# Mutating a minibinder against a putative gamma-glutamylcyclotransferase

The target is a putative gamma-glutamylcyclotransferase from Pseudomonadota.

Target sequence: MDHCFTYGSLMCEDIFTAVTGLVLRPEAAVLEGYARHPVIGTDYPGVRRRDGARVPGRLYRNVSPAGVAYLDRFEGDEYRRERLEVTLCDGHTVAAWVYVFDTAQGHRLDAGPWDFEHFLREGKARFLLRHPPAPL

Starting binder: MKISKEEFLKLFAQFMRRLKDNRDSPNAGDVRRVFFWMMLALKELMENNDGLNEEERAELLDFIKELFGEFT

All structures and outcomes here are computed predictions, untested by experiment.

1. Q: Plainly, are the binder mutations L11F, R33F and E44M predicted to help or harm binding? A: They harm it greatly, so the starting design remains the current lead. In that design, binder L11 rests on target L129, binder R33 hydrogen-bonds to target Y70 and the V19 and T20 backbone, and binder E44 forms a salt bridge with target K124. Nonpolar side chains cannot make those polar links, but the variant cannot be placed reliably, leaving the cause open.

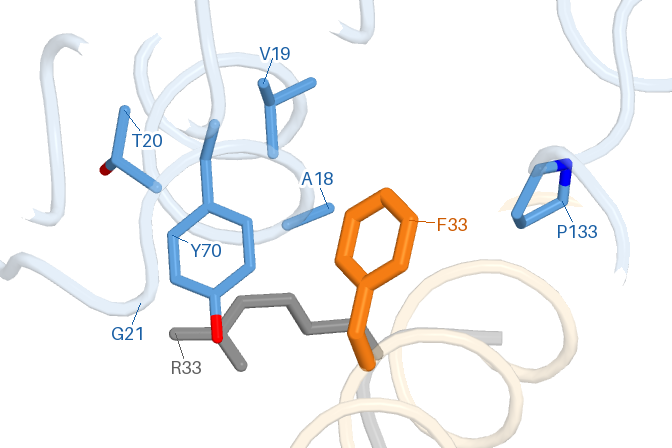
Binder R33F near target V19, T20 and Y70, with the old side chain gray, the new one orange and target residues blue. Each close-up shows one of several predicted models, with close polar atoms joined by dashes; a bond that most other predictions lack is treated as absent in the text.

2. Q: Could R18M, V34I and F36L cost the binder some of its predicted grip? A: No, it stays about the same, and the lead is unchanged. Binder M18 meets target P132 as the arginine did, and binder I34 still only grazes target P133. Binder L36 gains contact with target A18, while binder R33 loses its hydrogen bonds to target T20 and Y70. Gains and losses may cancel.

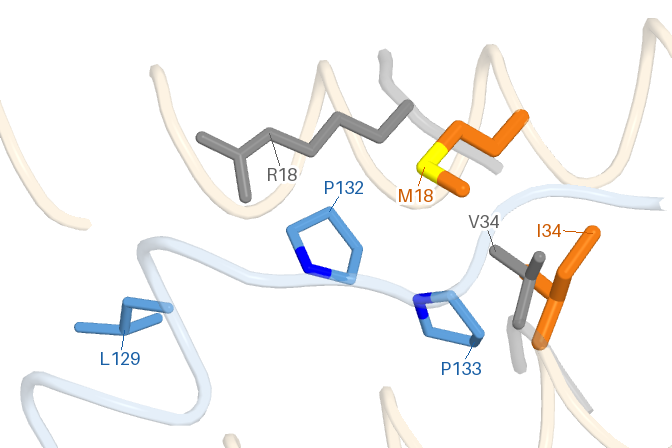
Binder R18M and V34I near target L129, P132 and P133.

3. Q: Which bin fits R18Q, L40M and A41S: stronger predicted binder, weaker, or no change? A: Weaker, and the variant is dropped. In the lead, binder R18 contacts target P132, while helix 2 sets L40 against target D14 and L128, and A41 against target L128 and L129. A serine hydroxyl may sit poorly between those leucines, but there is no dependable model of this complex to confirm it.

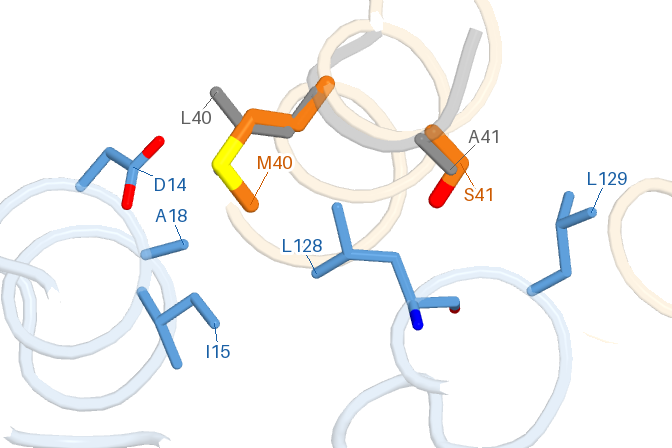
Binder L40M and A41S near target D14, L128 and L129.

4. Q: Do P26M, V34L and N48E do anything to predicted binding? A: Yes, they strengthen it, and this variant becomes the current lead. Where binder V34 only brushes target P133, the longer leucine reaches P133, P135 and L136. Binder loop residue M26 adds contact with target P135, and binder E48 stays marginal near target R121. Better nonpolar coverage of the target's proline-rich tail plausibly outweighs the hydrogen bonds lost by binder D30, though no mutation is tested alone.

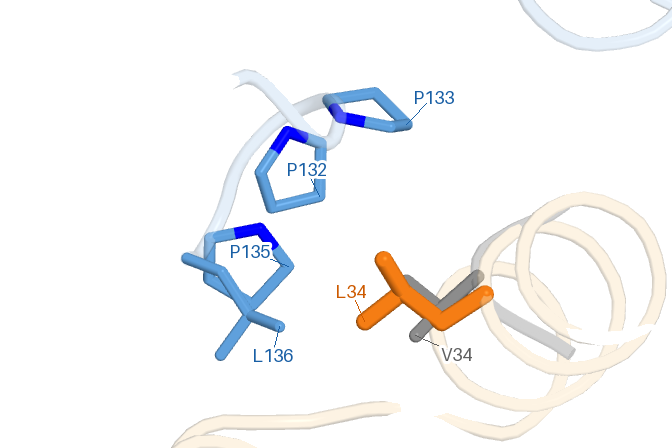
Binder V34L near target P132, P133, P135 and L136.

5. Q: With K2Y and F12M, is the binder predicted to be better, worse or equivalent? A: Worse, so the lead stands. Binder K2, in the opening loop, lies against target E122 and makes a backbone hydrogen bond to it; tyrosine keeps neither contact. In helix 1, binder M12 scarcely reaches target L129, which the phenylalanine ring covers. Either loss could matter.

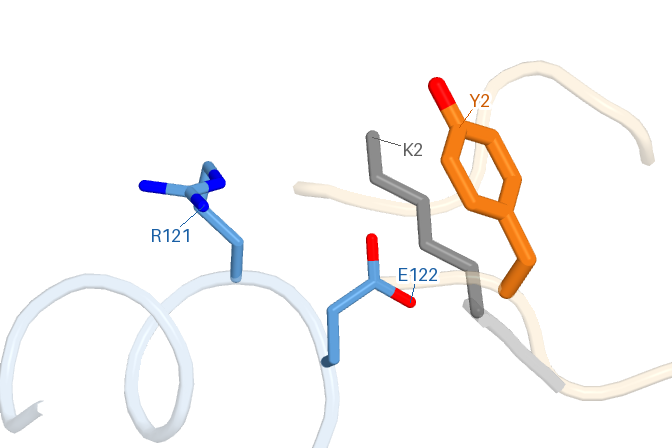
Binder K2Y near target R121 and E122.

6. Q: In plain terms, should we expect K2M and W37M to help or harm binding? A: They harm it badly and are discarded. The lead's K2 holds target E122, and its W37 fills a largely hydrophobic pocket including target I15, V19, F74 and L128, hydrogen-bonding to the L128 backbone. Methionine lacks both the ring and its hydrogen-bond donor. With no trustworthy placement of the variant, however, neither mutation can be singled out.

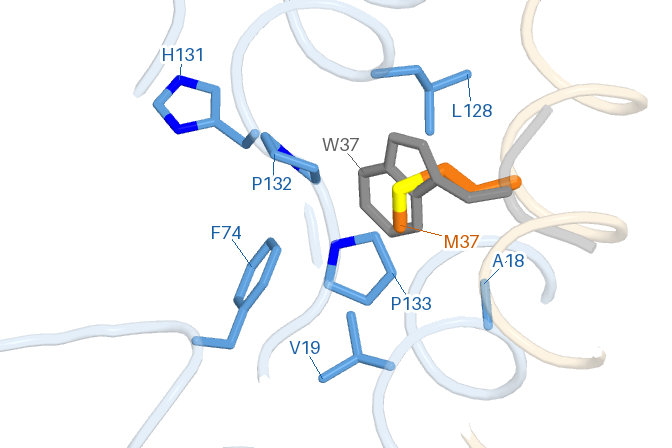
Binder W37M near target V19, F74, L128 and H131.

7. Q: Could M1Q, F15W and R18S loosen the modelled grip? A: Yes, it loosens, and the lead is retained. Binder Q1 loses the backbone hydrogen bond to target E122, as does its neighbor K2. The short binder S18 gives up target P132 and L136. Binder W15 gains a hydrogen bond to the target L129 backbone but leaves L136, apparently too little compensation for the other losses.

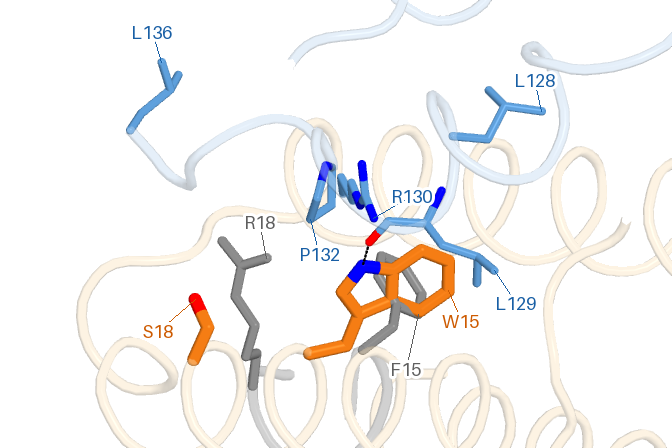
Binder F15W and R18S near target L129, P132 and L136.

8. Q: Do M1S and Q14E affect computed binding at all? A: Yes, they strengthen it, and both enter the current lead. Binder S1 keeps the backbone hydrogen bond to target E122 and adds one to R126, perhaps because a small polar residue settles more easily against this charged helix. Binder position 14 has no lasting target contact before or after, although an indirect contribution remains possible.

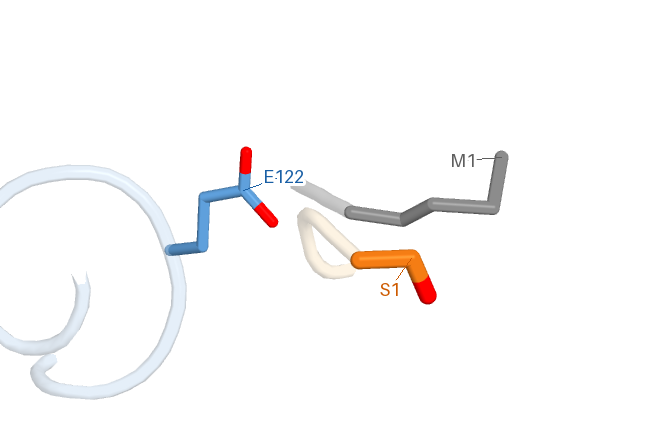
Binder M1S near target E122.

9. Q: Where do K2H and W37I belong: stronger predicted binder, weaker, or no change? A: Much weaker, and neither is kept. The lead's K2 contacts with target E122 and its W37 contacts around target V19 and L128 are again at stake. Branched isoleucine may fit that pocket poorly, but the binding arrangement is too uncertain to separate this from the histidine's effect.

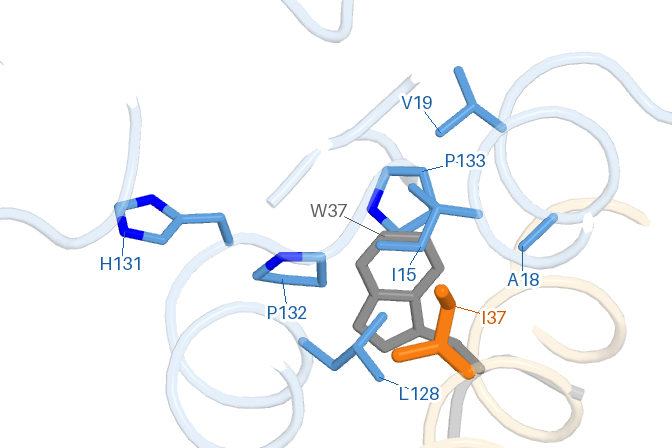
Binder W37I near target I15, V19, L128 and H131.

10. Q: How do S1F and E7D rate in prediction: better, worse or equivalent? A: Far worse, leaving the lead in place. Binder F1 only skims target R121, E122 and A125, without the serine's backbone hydrogen bonds to target E122 and R126. Binder D7, one carbon shorter than glutamate, loses the salt bridge to target R130. A bulky ring may unseat the opening loop, though this pair alone cannot establish that.

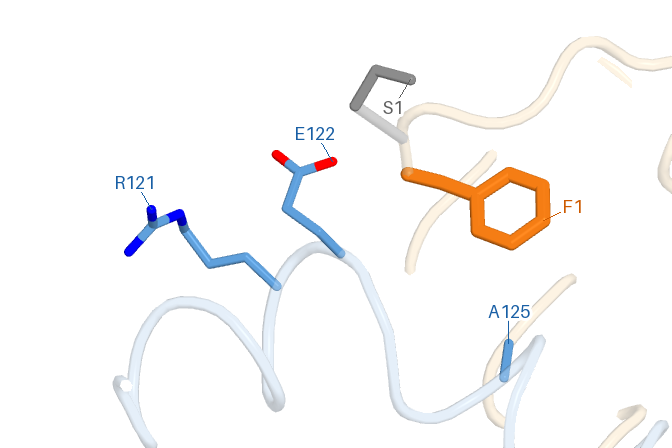
Binder S1F near target R121, E122 and A125, with the old binder laid onto the new pose.

11. Q: Simply put, do S1N and L19M help or harm predicted binding? A: Neither, really, so the lead stays. Binder N1 preserves the backbone hydrogen bonds to target E122 and R126, suggesting that another compact polar residue serves here. In helix 1, binder M19 supplies a nonpolar contact to target L136 much as leucine does.

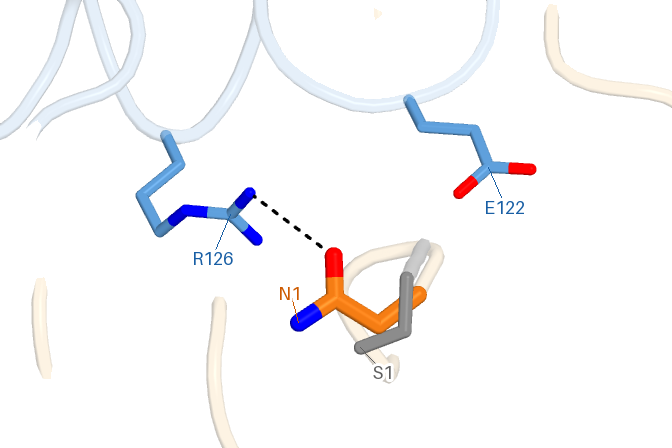
Binder S1N near target E122 and R126.

12. Q: Might R33P, W37S and E44A cost the binder some expected grip? A: Yes, a great deal, and the variant is set aside. No reliable complex emerges. In the lead, binder W37 occupies the pocket and binder E44 pairs with target K124, while binder R33 makes only glancing contacts around target V19 and Y70. Proline lacks the backbone NH that a helix uses, so it could distort helix 2 regardless of those contacts.

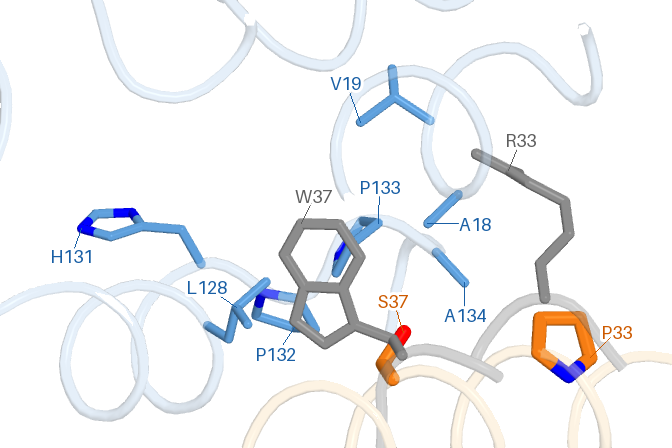
Binder W37S and R33P near target V19, L128, P133 and A134.

13. Q: Do I3L, D30N and L40R sort as stronger predicted binding, weaker, or no change? A: Far weaker, and the lead holds. Its I3 contacts target R126, its D30 target P135, and its L40 target D14 and L128. Arginine might pair with that aspartate, but would also bring charge beside the target's leucine. This is conjecture, since the variant finds no convincing position on the target.

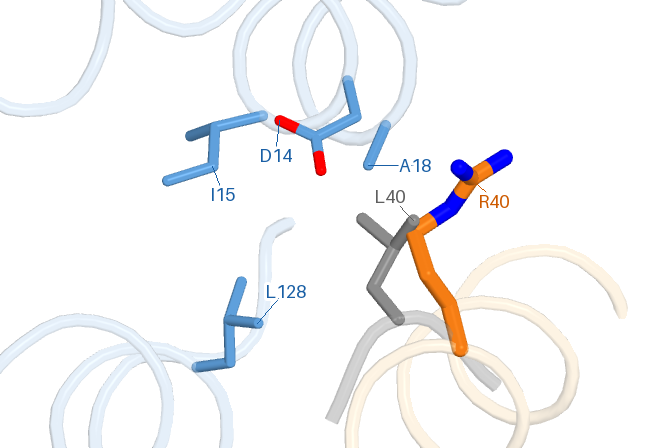
Binder L40R near target D14, I15, A18 and L128.

14. Q: Do E7D and L19I make any difference to modelled binding? A: Not really, and they are not adopted. Binder D7 again loses the salt bridge to target R130, and binder I19 draws back from target L136, while binder R33 gains a hydrogen bond to target Y70. The salt bridge seems dispensable, which points to S1F as the likelier problem in variant 10.

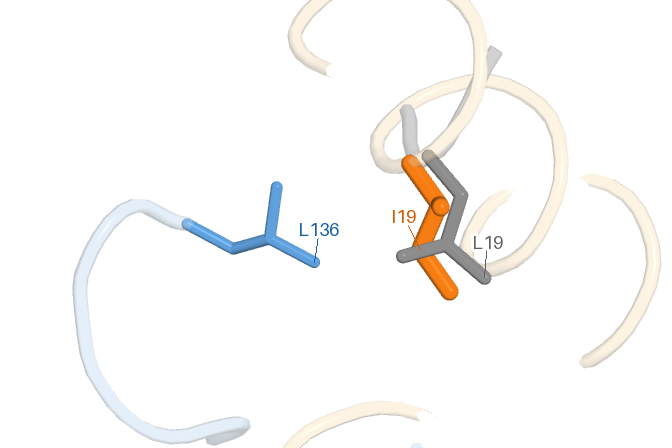
Binder L19I near target L136.

15. Q: Do L11F and E48V give a better, worse or equivalent predicted binder? A: A much worse one, so the lead remains. Binder F11 keeps target L129 but loses R130, and binder position 48 stays at the fringe near target R121. Farther away, binder K2 releases target E122 and binder R18 loses its hydrogen bond to the target L136 backbone. The small local changes do not readily explain so large a drop.

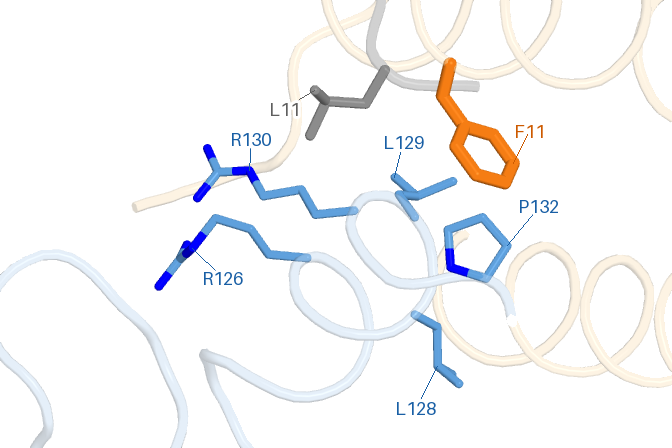
Binder L11F near target R126, L129 and R130.

16. Q: Plainly, are F36Y and A41F expected to help or harm binding? A: They harm it severely and are dropped. Both keep their old contacts, with binder Y36 adding target T17 and binder F41 adding target A125. Yet binder K2 loses target E122 and binder F15 loses target L136. A ring replacing alanine against target L128 and L129 may wedge the partners apart elsewhere.

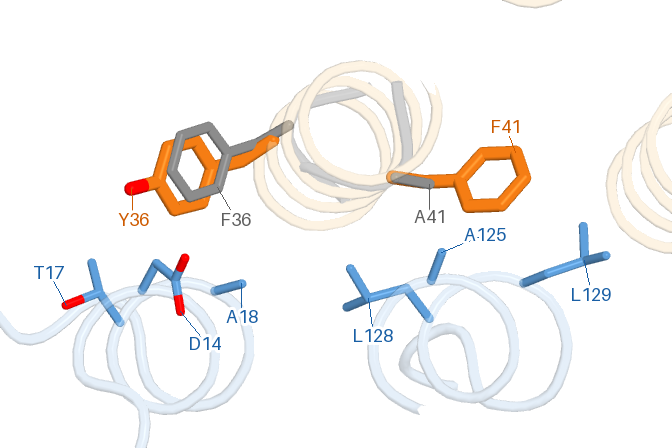
Binder A41F and F36Y near target T17, A18, A125, L128 and L129.

17. Q: Could W37S and E44A cost the binder some predicted grip? A: No, the grip tightens, and this becomes the current lead. Binder S37 retains only target P133 from the tryptophan's pocket. Binder A44 still meets target K124 and A125, losing the K124 salt bridge but also the like-charge encounter with target D14. Binder D30 gains a salt bridge to target R73, and binder R33 a hydrogen bond to target Y70. Less bulk and less repulsion may together let helix 2 reseat; variants 6 and 9 instead retain binder E44 and alter K2. Variant 12 differs from this one only by R33P, isolating the proline as the cause of that failure.

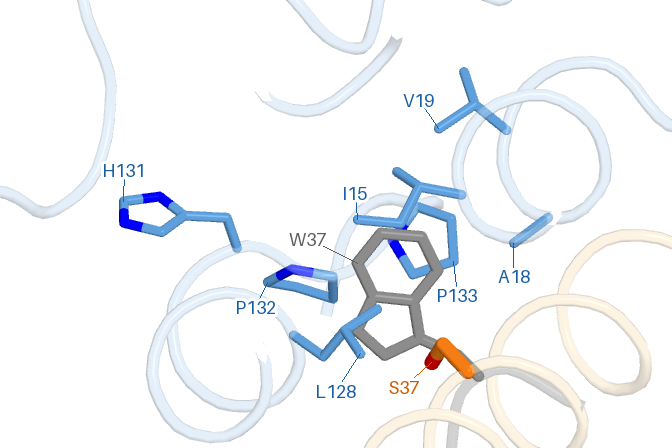
Binder W37S near target V19, L128, H131 and P133.

18. Q: Which bin takes L11E, D30E and L40I: stronger predicted binder, weaker, or no change? A: No change, and the lead is kept. Binder E11 stays against target L129 and gains a salt bridge to R130, while binder E30 loses the one to target R73. Binder I40 preserves leucine's contacts with target D14 and L128. The exchanged charge pairs may roughly balance.

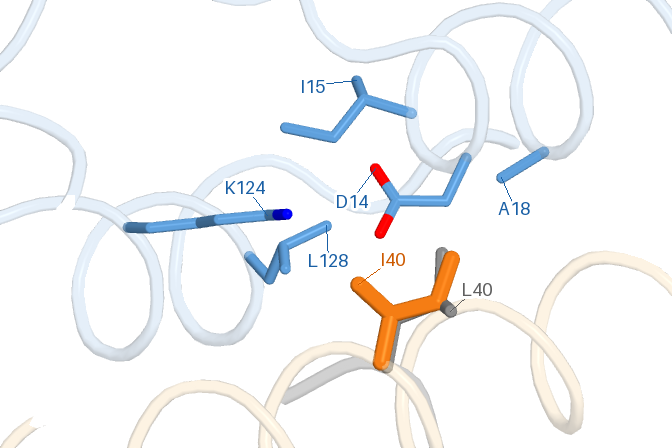
Binder L40I near target D14, K124 and L128.

The best design overall is variant 17, which carries M1S, Q14E, P26M, V34L, W37S, E44A and N48E. It is predicted to bind far better than the starting design, with a confidently modelled interface.

Final binder: SKISKEEFLKLFAEFMRRLKDNRDSMNAGDVRRLFFSMMLALKALMEENDGLNEEERAELLDFIKELFGEFT

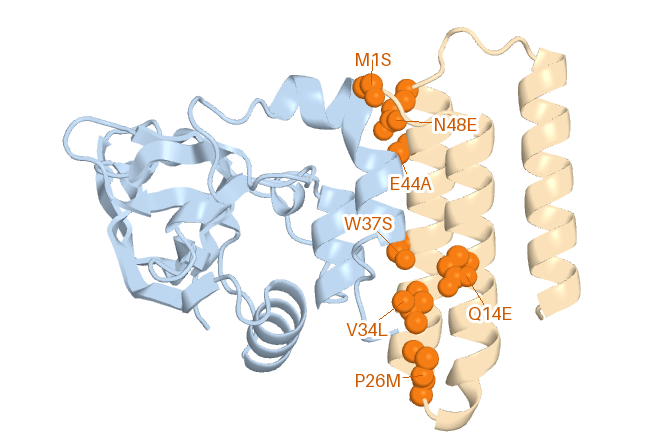
The whole final complex, with the target pale blue, the binder pale orange and side chains that differ from the start as orange spheres.

The predictions favor a binder that covers both the target helix around E122 to L129 and the tail from P132 to L136. The binder's opening loop does best with a compact polar residue at position 1, serine or asparagine, followed by K2, giving backbone hydrogen bonds to target E122 and R126. Nonpolar binder residues F8, L11, F12 and F15 gather around target L129, while binder F15, R18, L19 and L34 hold the tail.

Along binder helix 2, the predictions favor D30 and R33 for polar links to target R73 and Y70, leucine or isoleucine at 40 against target L128, and a small A41. They also prefer the small pair S37 and A44 to the original tryptophan and glutamate, though neither mutation is tested alone. Salt bridges to target R130 appear optional.

The clearest thing to avoid is proline at binder position 33. Aromatic rings at binder positions 1, 11, 33 or 41, arginine at 40, methionine or isoleucine at 37, and replacements for K2 all accompany poorer predicted binding, although always alongside other mutations.